Designing a minibinder against a winged helix-turn-helix regulator

The target is a winged helix-turn-helix transcriptional regulator from Acidobacteriota, possibly a single domain of it.

Target sequence: MTTDTLRPLVDTLKALAHPVRLRILALLQGGELCVCEVAEVLGLAPSTVSEHLTALRRTGLVRERKVGRWVHVALADEAAARPMVEALWPLMAAAEADLARDLAQARALRCVTCDPAACPVPEPA

Starting binder: NNQEERNAARAQAIIPGLAALYREMAEDHSRRFERRYRRRLRRLERDIDELEASSEDDEDFQNDVEQFRRHLRQLQRHVRRIFGN

Modelled complex:
């Protein structure tokens, strides 16, 4: 195996070496989200999120699709992208307390846009 | 700055408003928050009405409006079940 055959893996690792991009990937483990929803959860401008998504897309980690007027982003179906993110998940969850809050917010946003049956139901007192 | 961009911004603001109410009411629906939840629901209803009016000829936004109204009605039912009226 030569260093030229490793370059795609190195580029993927470089794309993962950013806190915002790791948080984006963690959010997408729960399903696809609109770019604006990722921006809302992370507290970033949509243009900033789009720049990070471009970096992730170039390495095959994510893909985008237009659904009506909305641009949605999801983890790519490629085997390399999925196992890589799955291996990082426990480390990110252990290292970042805000991640659980981000995931809860993303789940609530997804209930509004994609899965109304999953929306939380308050229990009466 | 065109009308389509303004409508998209309106829709993008409505989504987190609905999501926050779902999350907050599930976490804490004590009576001390009743007035705040009802006020936020009225604000969301106005925002949805405005989007509907400004996008009358745009099928995609009208589909968004229909979906947002279903969520608004569900949240209003939760408020009635929890607080009465």
């Amino acid at each position: 195996m030569t260093t030229d055959t490793l370059r795609p893996l190195v580029d993927t690792l470089k794309a993962l070496a950013h806190p915002v991009r790791l948080r984006i990937l963690a959010l997408l483990q729960g399903g696809e989200l609109c770019v604006c929803e990722v921006a809302e959860v992370l507290g970033l401008a949509p243009s900033t999120v789009s720049e990070h998504l471009t970096a992730l897309r170039r390495t095959g980690l994510v893909r985008e699709r237009k659904v009506g007027r909305w641009v949605h982003v999801a983890l790519a179906d490629e085997a390399a992208a999925r196992p890589m993110v799955e291996a990082l998940w426990p480390l990110m969850a252990a290292a970042e307390a805000d991640l659980a809050r981000d995931l809860a917010q993303a789940r609530a946003l997804r209930c509004v846009t994609c899965d109304p049956a999953a929306c939380p139901v308050p229990e009466p007192a | 700055n065109n009308q389509e961009e303004r409508n998209a911004a309106r829709a993008q603001a409505i989504i987190p408003g609905l999501a926050a109410l779902y999350r907050e009411m599930a976490e804490d629906h004590s009576r001390r928050f009743e007035r705040r939840y009802r006020r936020r629901l009225r604000r969301l209803e106005r925002d949805i009405d405005e989007l509907e009016a400004s996008s009358e000829d745009d099928e995609d936004f009208q589909n968004d409006v229909e979906q947002f109204r279903r969520h608004l009605r569900q949240l209003q039912r939760h408020v009635r079940r929890i607080f009465g009226n």

All structures and binding outcomes here are computed predictions, not measurements.

(1) Problem: Say we give the starting binder, our first parent, leucine in place of Ala8 and threonine in place of Asp64. Gain, loss, or no real change in binding? Solution: A predicted loss. Leu8 rests against target Trp70, but Thr64 gives up aspartate's hydrogen bond and packing with that ring, which may cost more.

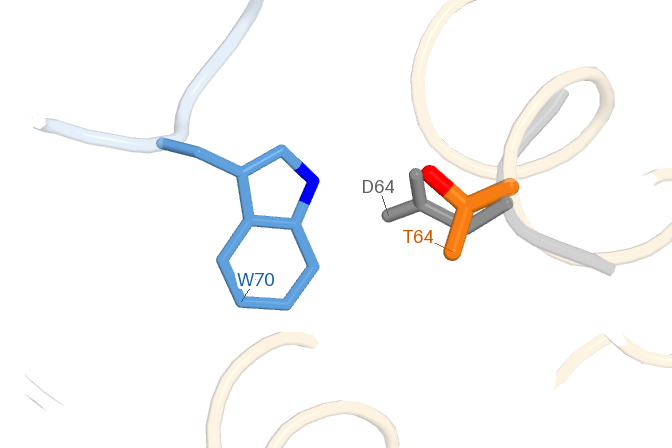
Threonine (orange) in place of Asp64 (gray), beside target Trp70 (blue). Throughout, dashed lines are the polar contacts of just the one model drawn; a bond that most other predictions lack is treated as absent in the text.

(2) Problem: How does a candidate with valine in place of Phe61 and phenylalanine in place of Gln67 fare? Solution: Far worse, by prediction. It cannot be placed reliably. Phe61 lay against target Arg69, and phenylalanine cannot reproduce Gln67's hydrogen bonds to the target backbone at Val112 and Thr113.

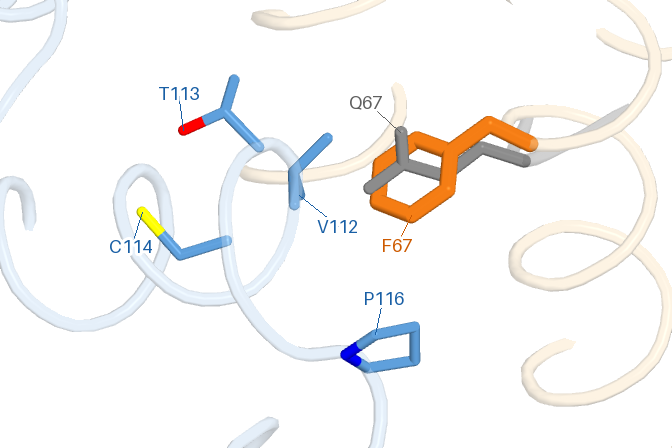
The Phe67 substitution, with target Val112 and Thr113.

(3) Problem: Would isoleucine in place of Phe61 and leucine in place of His71 make binding weaker or stronger? Solution: Much weaker, the prediction suggests. No dependable complex emerges. Leucine's inability to replace histidine's hydrogen bond to the backbone of target Val112 may contribute.

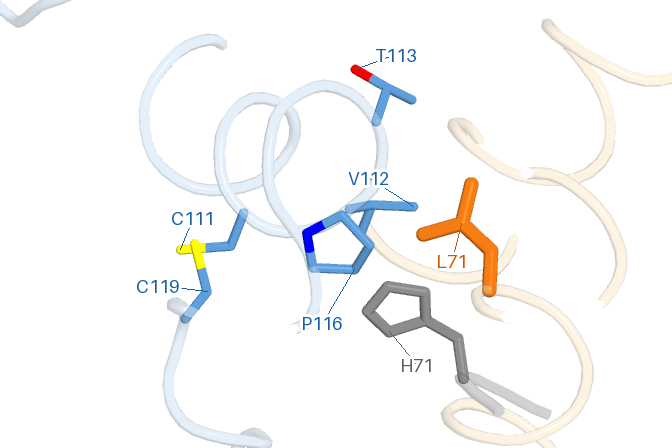
The Leu71 substitution, with target Val112 and Pro116.

(4) Problem: Is binding preserved, improved, or reduced with methionine in place of Leu18, isoleucine in place of Tyr22, serine in place of Ala26 and alanine in place of Asp58? Solution: Predicted binding is greatly reduced, and the geometry uncertain. Possible costs are Tyr22's fit against target Cys111, Val112, Cys119 and Pro120, and Asp58's salt bridge to target Arg69.

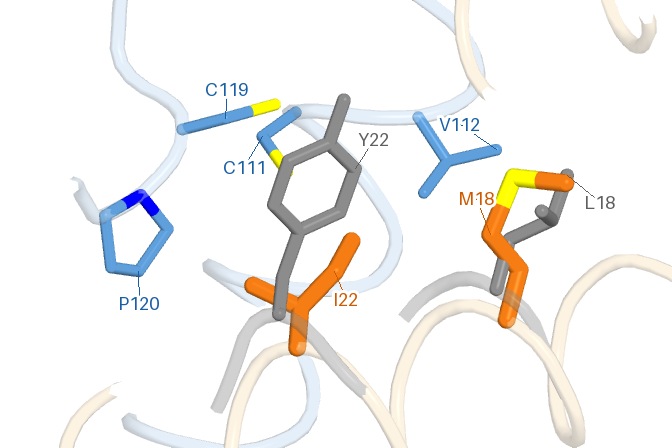
The Ile22 and Met18 substitutions overlaid on the parent, with target Val112 and Cys119.

(5) Problem: Imagine glycine in place of Ala19 and phenylalanine in place of Gln67. How would affinity compare? Solution: Much lower predicted affinity, with no trustworthy placement. Gln67's polar group goes again, while glycine removes the methyl touching target Ala108 and Leu109 and may loosen the binder's first helix.

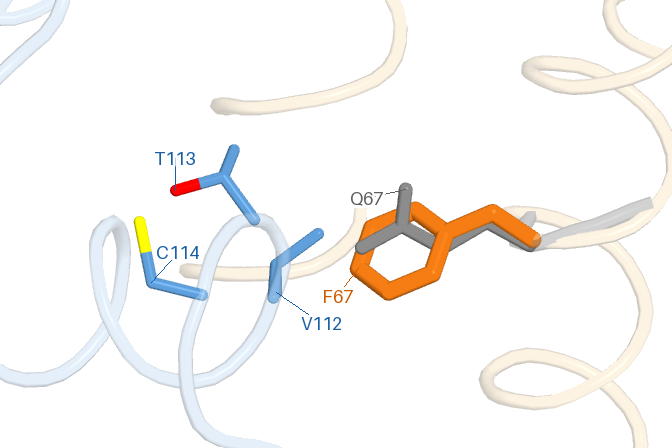
The Phe67 substitution overlaid on the parent, with target Val112 and Thr113.

(6) Problem: What are methionine in place of Ala8 and arginine in place of Gln74 likely to do to binding? Solution: They are predicted to enhance it. Met8 lies against target Arg69 and Trp70, which alanine only grazed. Position 74, previously without a lasting contact, hydrogen-bonds to the backbone of target Pro116. Either longer side chain could help. This candidate becomes the parent.

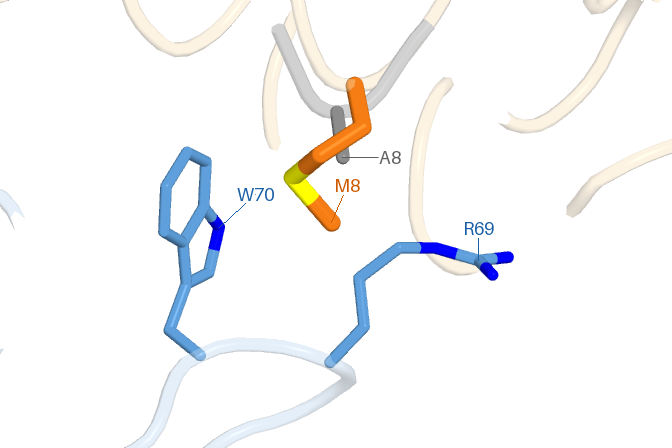
The Met8 substitution, with target Arg69 and Trp70.

(7) Problem: Say we put valine in place of Pro16, alanine in place of Phe61, arginine in place of Gln67 and isoleucine in place of His78. Gain, loss, or no change? Solution: A predicted gain, and all four carry forward. Val16 still touches target Glu40 and may suit a helix better than proline. Arg67 keeps the backbone bond to target Val112, and Ile78 the contact with target Pro122. Ala61 largely releases target Arg69, which binder Asp60 and Asp64 now engage.

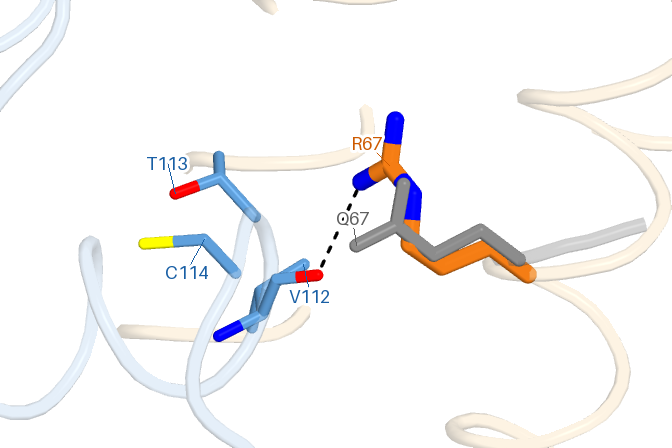
The Arg67 substitution, with target Val112 and Thr113.

(8) Problem: How does the binder fare with serine in place of Met8, valine in place of Ala11, methionine in place of Arg67 and lysine in place of Ile82? Solution: Far worse, as modelled. Ser8 loses target Trp70 and Met67 scarcely reaches target Val112 and Thr113. These losses apparently outweigh Lys82's new backbone bond to target Glu123.

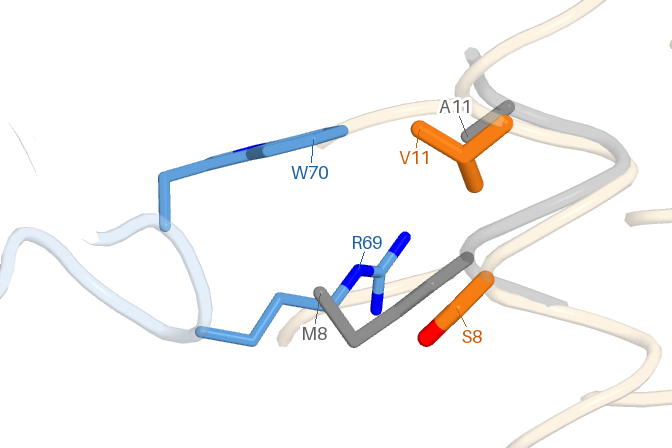
The Val11 and Ser8 substitutions, with target Arg69 and Trp70.

(9) Problem: Would alanine in place of Met8 and phenylalanine in place of Arg74 make binding weaker or stronger? Solution: Much weaker, by prediction. Ala8 touches target Trp70 but loses Arg69. Phe74 meets target Pro116 and Val121 without arginine's backbone bond. Binder Ala11 and Ile15 also leave target Trp70, suggesting wider loosening.

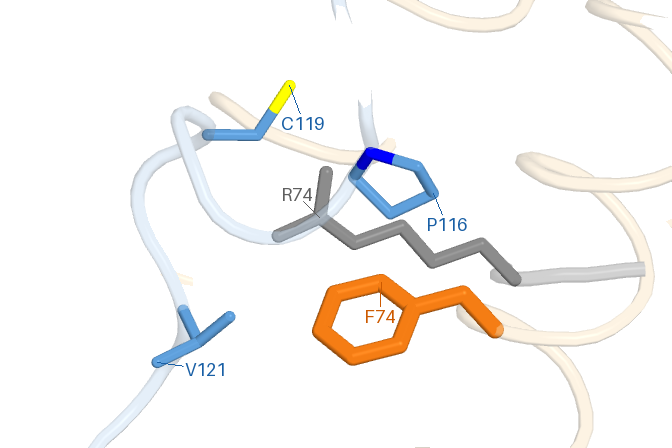
The Phe74 substitution, with target Pro116, Cys119 and Val121.

(10) Problem: Is binding preserved, improved, or reduced with tyrosine in place of Ile15, phenylalanine in place of Tyr22, tyrosine in place of His71 and alanine in place of Arg74? Solution: Greatly reduced in the prediction, which finds no reliable arrangement. The new tyrosines may crowd target Val112, and alanine cannot supply Arg74's backbone bond to target Pro116.

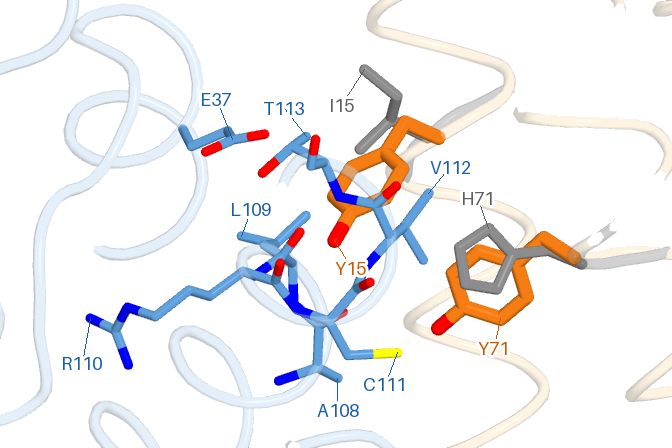
The Tyr15 and Tyr71 substitutions overlaid on the parent, with target Cys111, Val112 and Thr113.

(11) Problem: Imagine histidine in place of Val16 and tryptophan in place of Asp58. How would affinity compare? Solution: Lower predicted affinity. His16 still meets target Glu40, so the likelier cause is target Arg69 losing its salt bridge to the binder's loop at position 58 and its contact with binder Asp60.

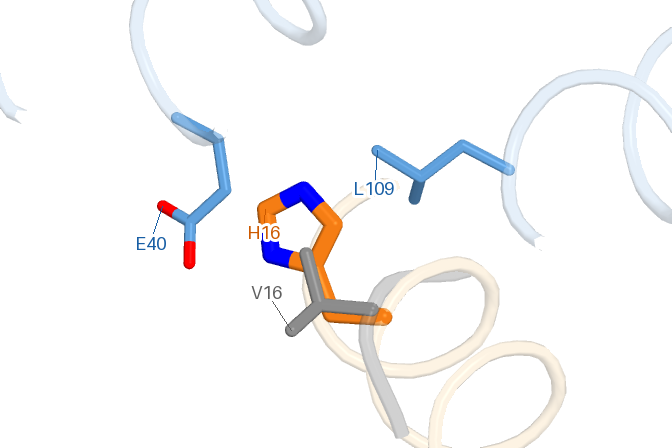
The His16 substitution, with target Glu40 and Leu109.

(12) Problem: What are tryptophan in place of Met8, isoleucine in place of Gln12, valine in place of Met25 and tryptophan in place of Phe68 likely to do? Solution: Sharply diminish predicted binding. Trp8 keeps methionine's partners, while Ile12 and Val25 gain packing. However, position 68 shifts from target Val112 to Trp70, and binder Arg67 releases target Val112 and Thr113, perhaps because the added bulk disturbs the fit.

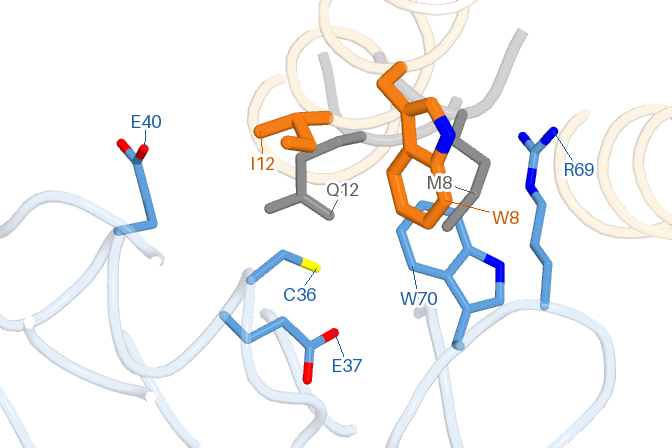
The Ile12 and Trp8 substitutions, with target Cys36, Arg69 and Trp70.

(13) Problem: Say we put phenylalanine in place of Gln12 and isoleucine in place of Phe68. Gain, loss, or no change? Solution: A predicted gain, making this the parent. Phe12 spreads across target Cys36, Glu37, Glu40 and Trp70, which glutamine only brushed. Ile68 leaves target Val112, while binder Glu4 and Asp60 replace Asp64 in salt bridges to target Arg69. The ring's broad packing plausibly helps, though neither substitution is tested alone.

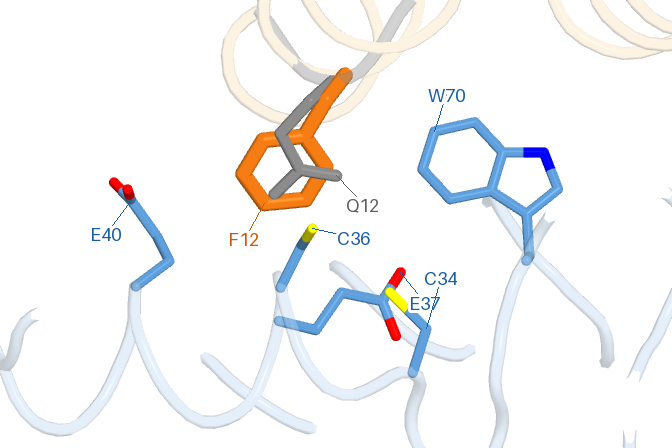
The Phe12 substitution, with target Cys36, Glu37, Glu40 and Trp70.

(14) Problem: How does a candidate with tyrosine in place of Glu4 and isoleucine in place of His71 fare? Solution: Far worse, as computed. Tyr4 forfeits the salt bridge to target Arg69. Ile71 touches target Val112 but loses the backbone bonds there and at Cys111. Both polar losses may matter.

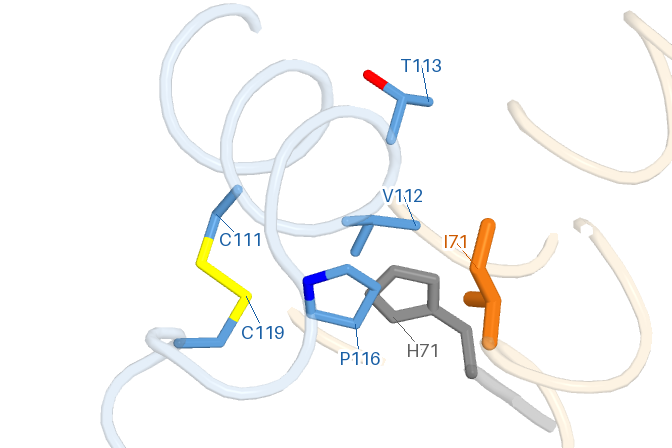
The Ile71 substitution, with target Cys111, Val112 and Pro116.

(15) Problem: Would alanine in place of Met8, serine in place of Phe12, histidine in place of Tyr22 and serine in place of Asp64 make binding weaker or stronger? Solution: Much weaker is the prediction, with placement unresolved. Three side chains around target Trp70 shrink, as does the ring against target Val112, probably stripping away packing.

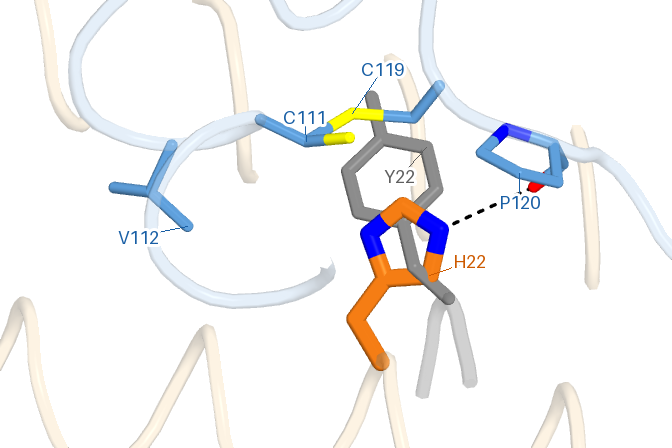
The His22 substitution, with target Cys111, Val112, Cys119 and Pro120.

(16) Problem: Is binding preserved, improved, or reduced with leucine in place of Ile15 and tryptophan in place of Asp60? Solution: Predicted binding is greatly reduced. Leu15 keeps target Val112 and adds Trp70. Trp60 covers target Gly68 and Arg69 but loses the salt bridge, and binder His71 loses its backbone bond to target Cys111. Extra packing apparently cannot compensate.

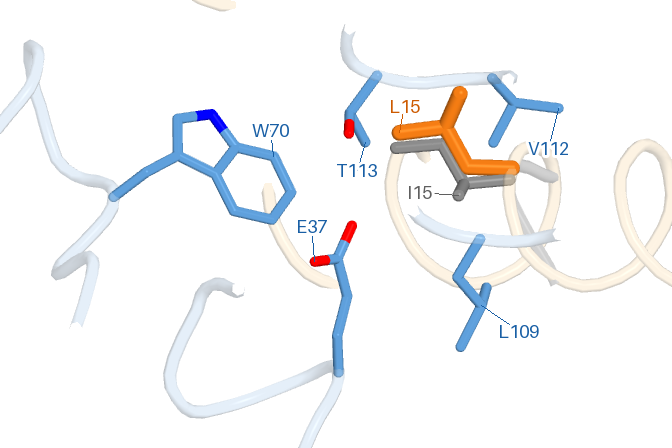
The Leu15 substitution, with target Trp70 and Val112.

(17) Problem: Imagine tryptophan in place of Phe12, threonine in place of Ile15, alanine in place of Glu24 and arginine in place of Glu66. How would affinity compare? Solution: Much lower predicted affinity. The binder relocates, with Trp12 on target Pro83 and Thr15 on target Met84; positions 24 and 66 remain unengaged. A larger ring and a polar threonine may fit the original site poorly.

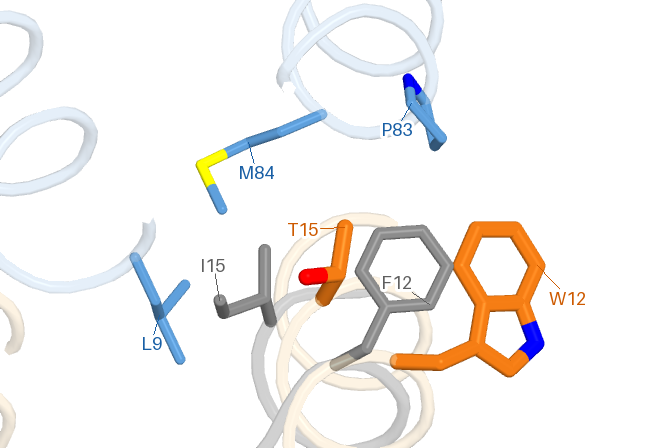
The Trp12 and Thr15 substitutions, parent superimposed, with target Pro83 and Met84.

(18) Problem: What are tryptophan in place of Glu4 and valine in place of Tyr22 likely to do? Solution: Sharply diminish predicted binding. Trp4's backbone hydrogen-bonds to target Arg69, but the salt bridges from binder positions 4 and 60 disappear. Val22 touches target Pro120 and Val121, seemingly too short to span Cys111, Val112 and Cys119.

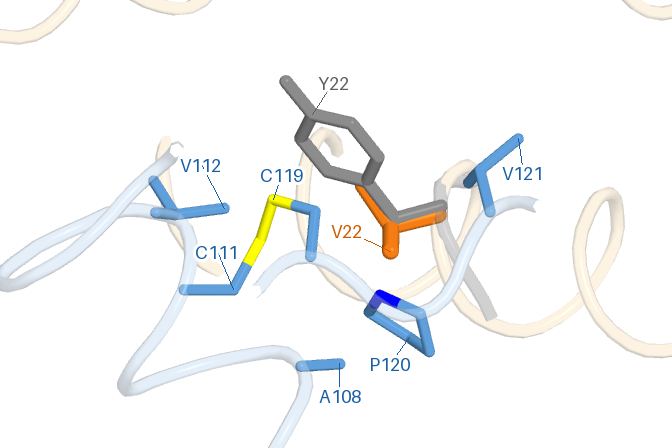
The Val22 substitution, with target Val112, Pro120 and Val121.

Candidate 13 is the best overall, with a confidently modelled interface and far better predicted binding than the start. It carries Met8, Phe12, Val16, Ala61, Arg67, Ile68, Arg74 and Ile78.

Final binder: NNQEERNMARAFAIIVGLAALYREMAEDHSRRFERRYRRRLRRLERDIDELEASSEDDEDAQNDVERIRRHLRRLQRIVRRIFGN

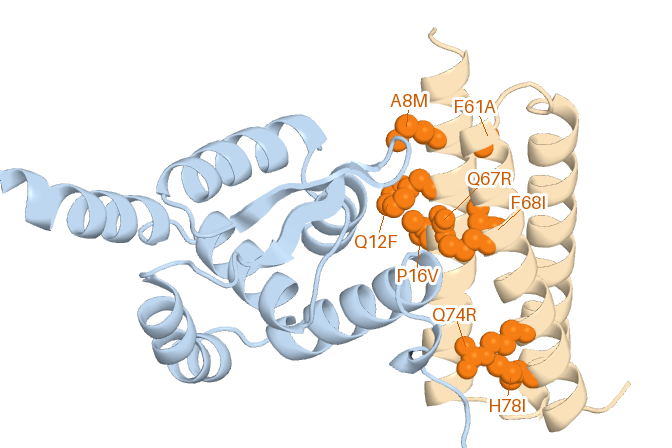
The final complex, with the target pale blue, the binder pale orange and substituted side chains as orange spheres.

Because substitutions always come in groups, individual preferences are inferences. On the binder's first helix, the predictions favor methionine's long side chain at 8 and phenylalanine's ring at 12 around target Trp70, with aliphatic Ile15 and Leu18 and aromatic Tyr22 around target Val112. They favor acidic binder residues at 4, 58 and 60 for target Arg69, and at 64 for target Trp70. On the third helix, they favor hydrogen-bond donors, His71 and Arg74, facing the target backbone at Cys111, Val112 and Pro116. They disfavor shrinking binder positions 8 or 22, replacing Ile15, and trading these salt bridges and hydrogen bonds, or the polar side chain at 67, for hydrophobic bulk.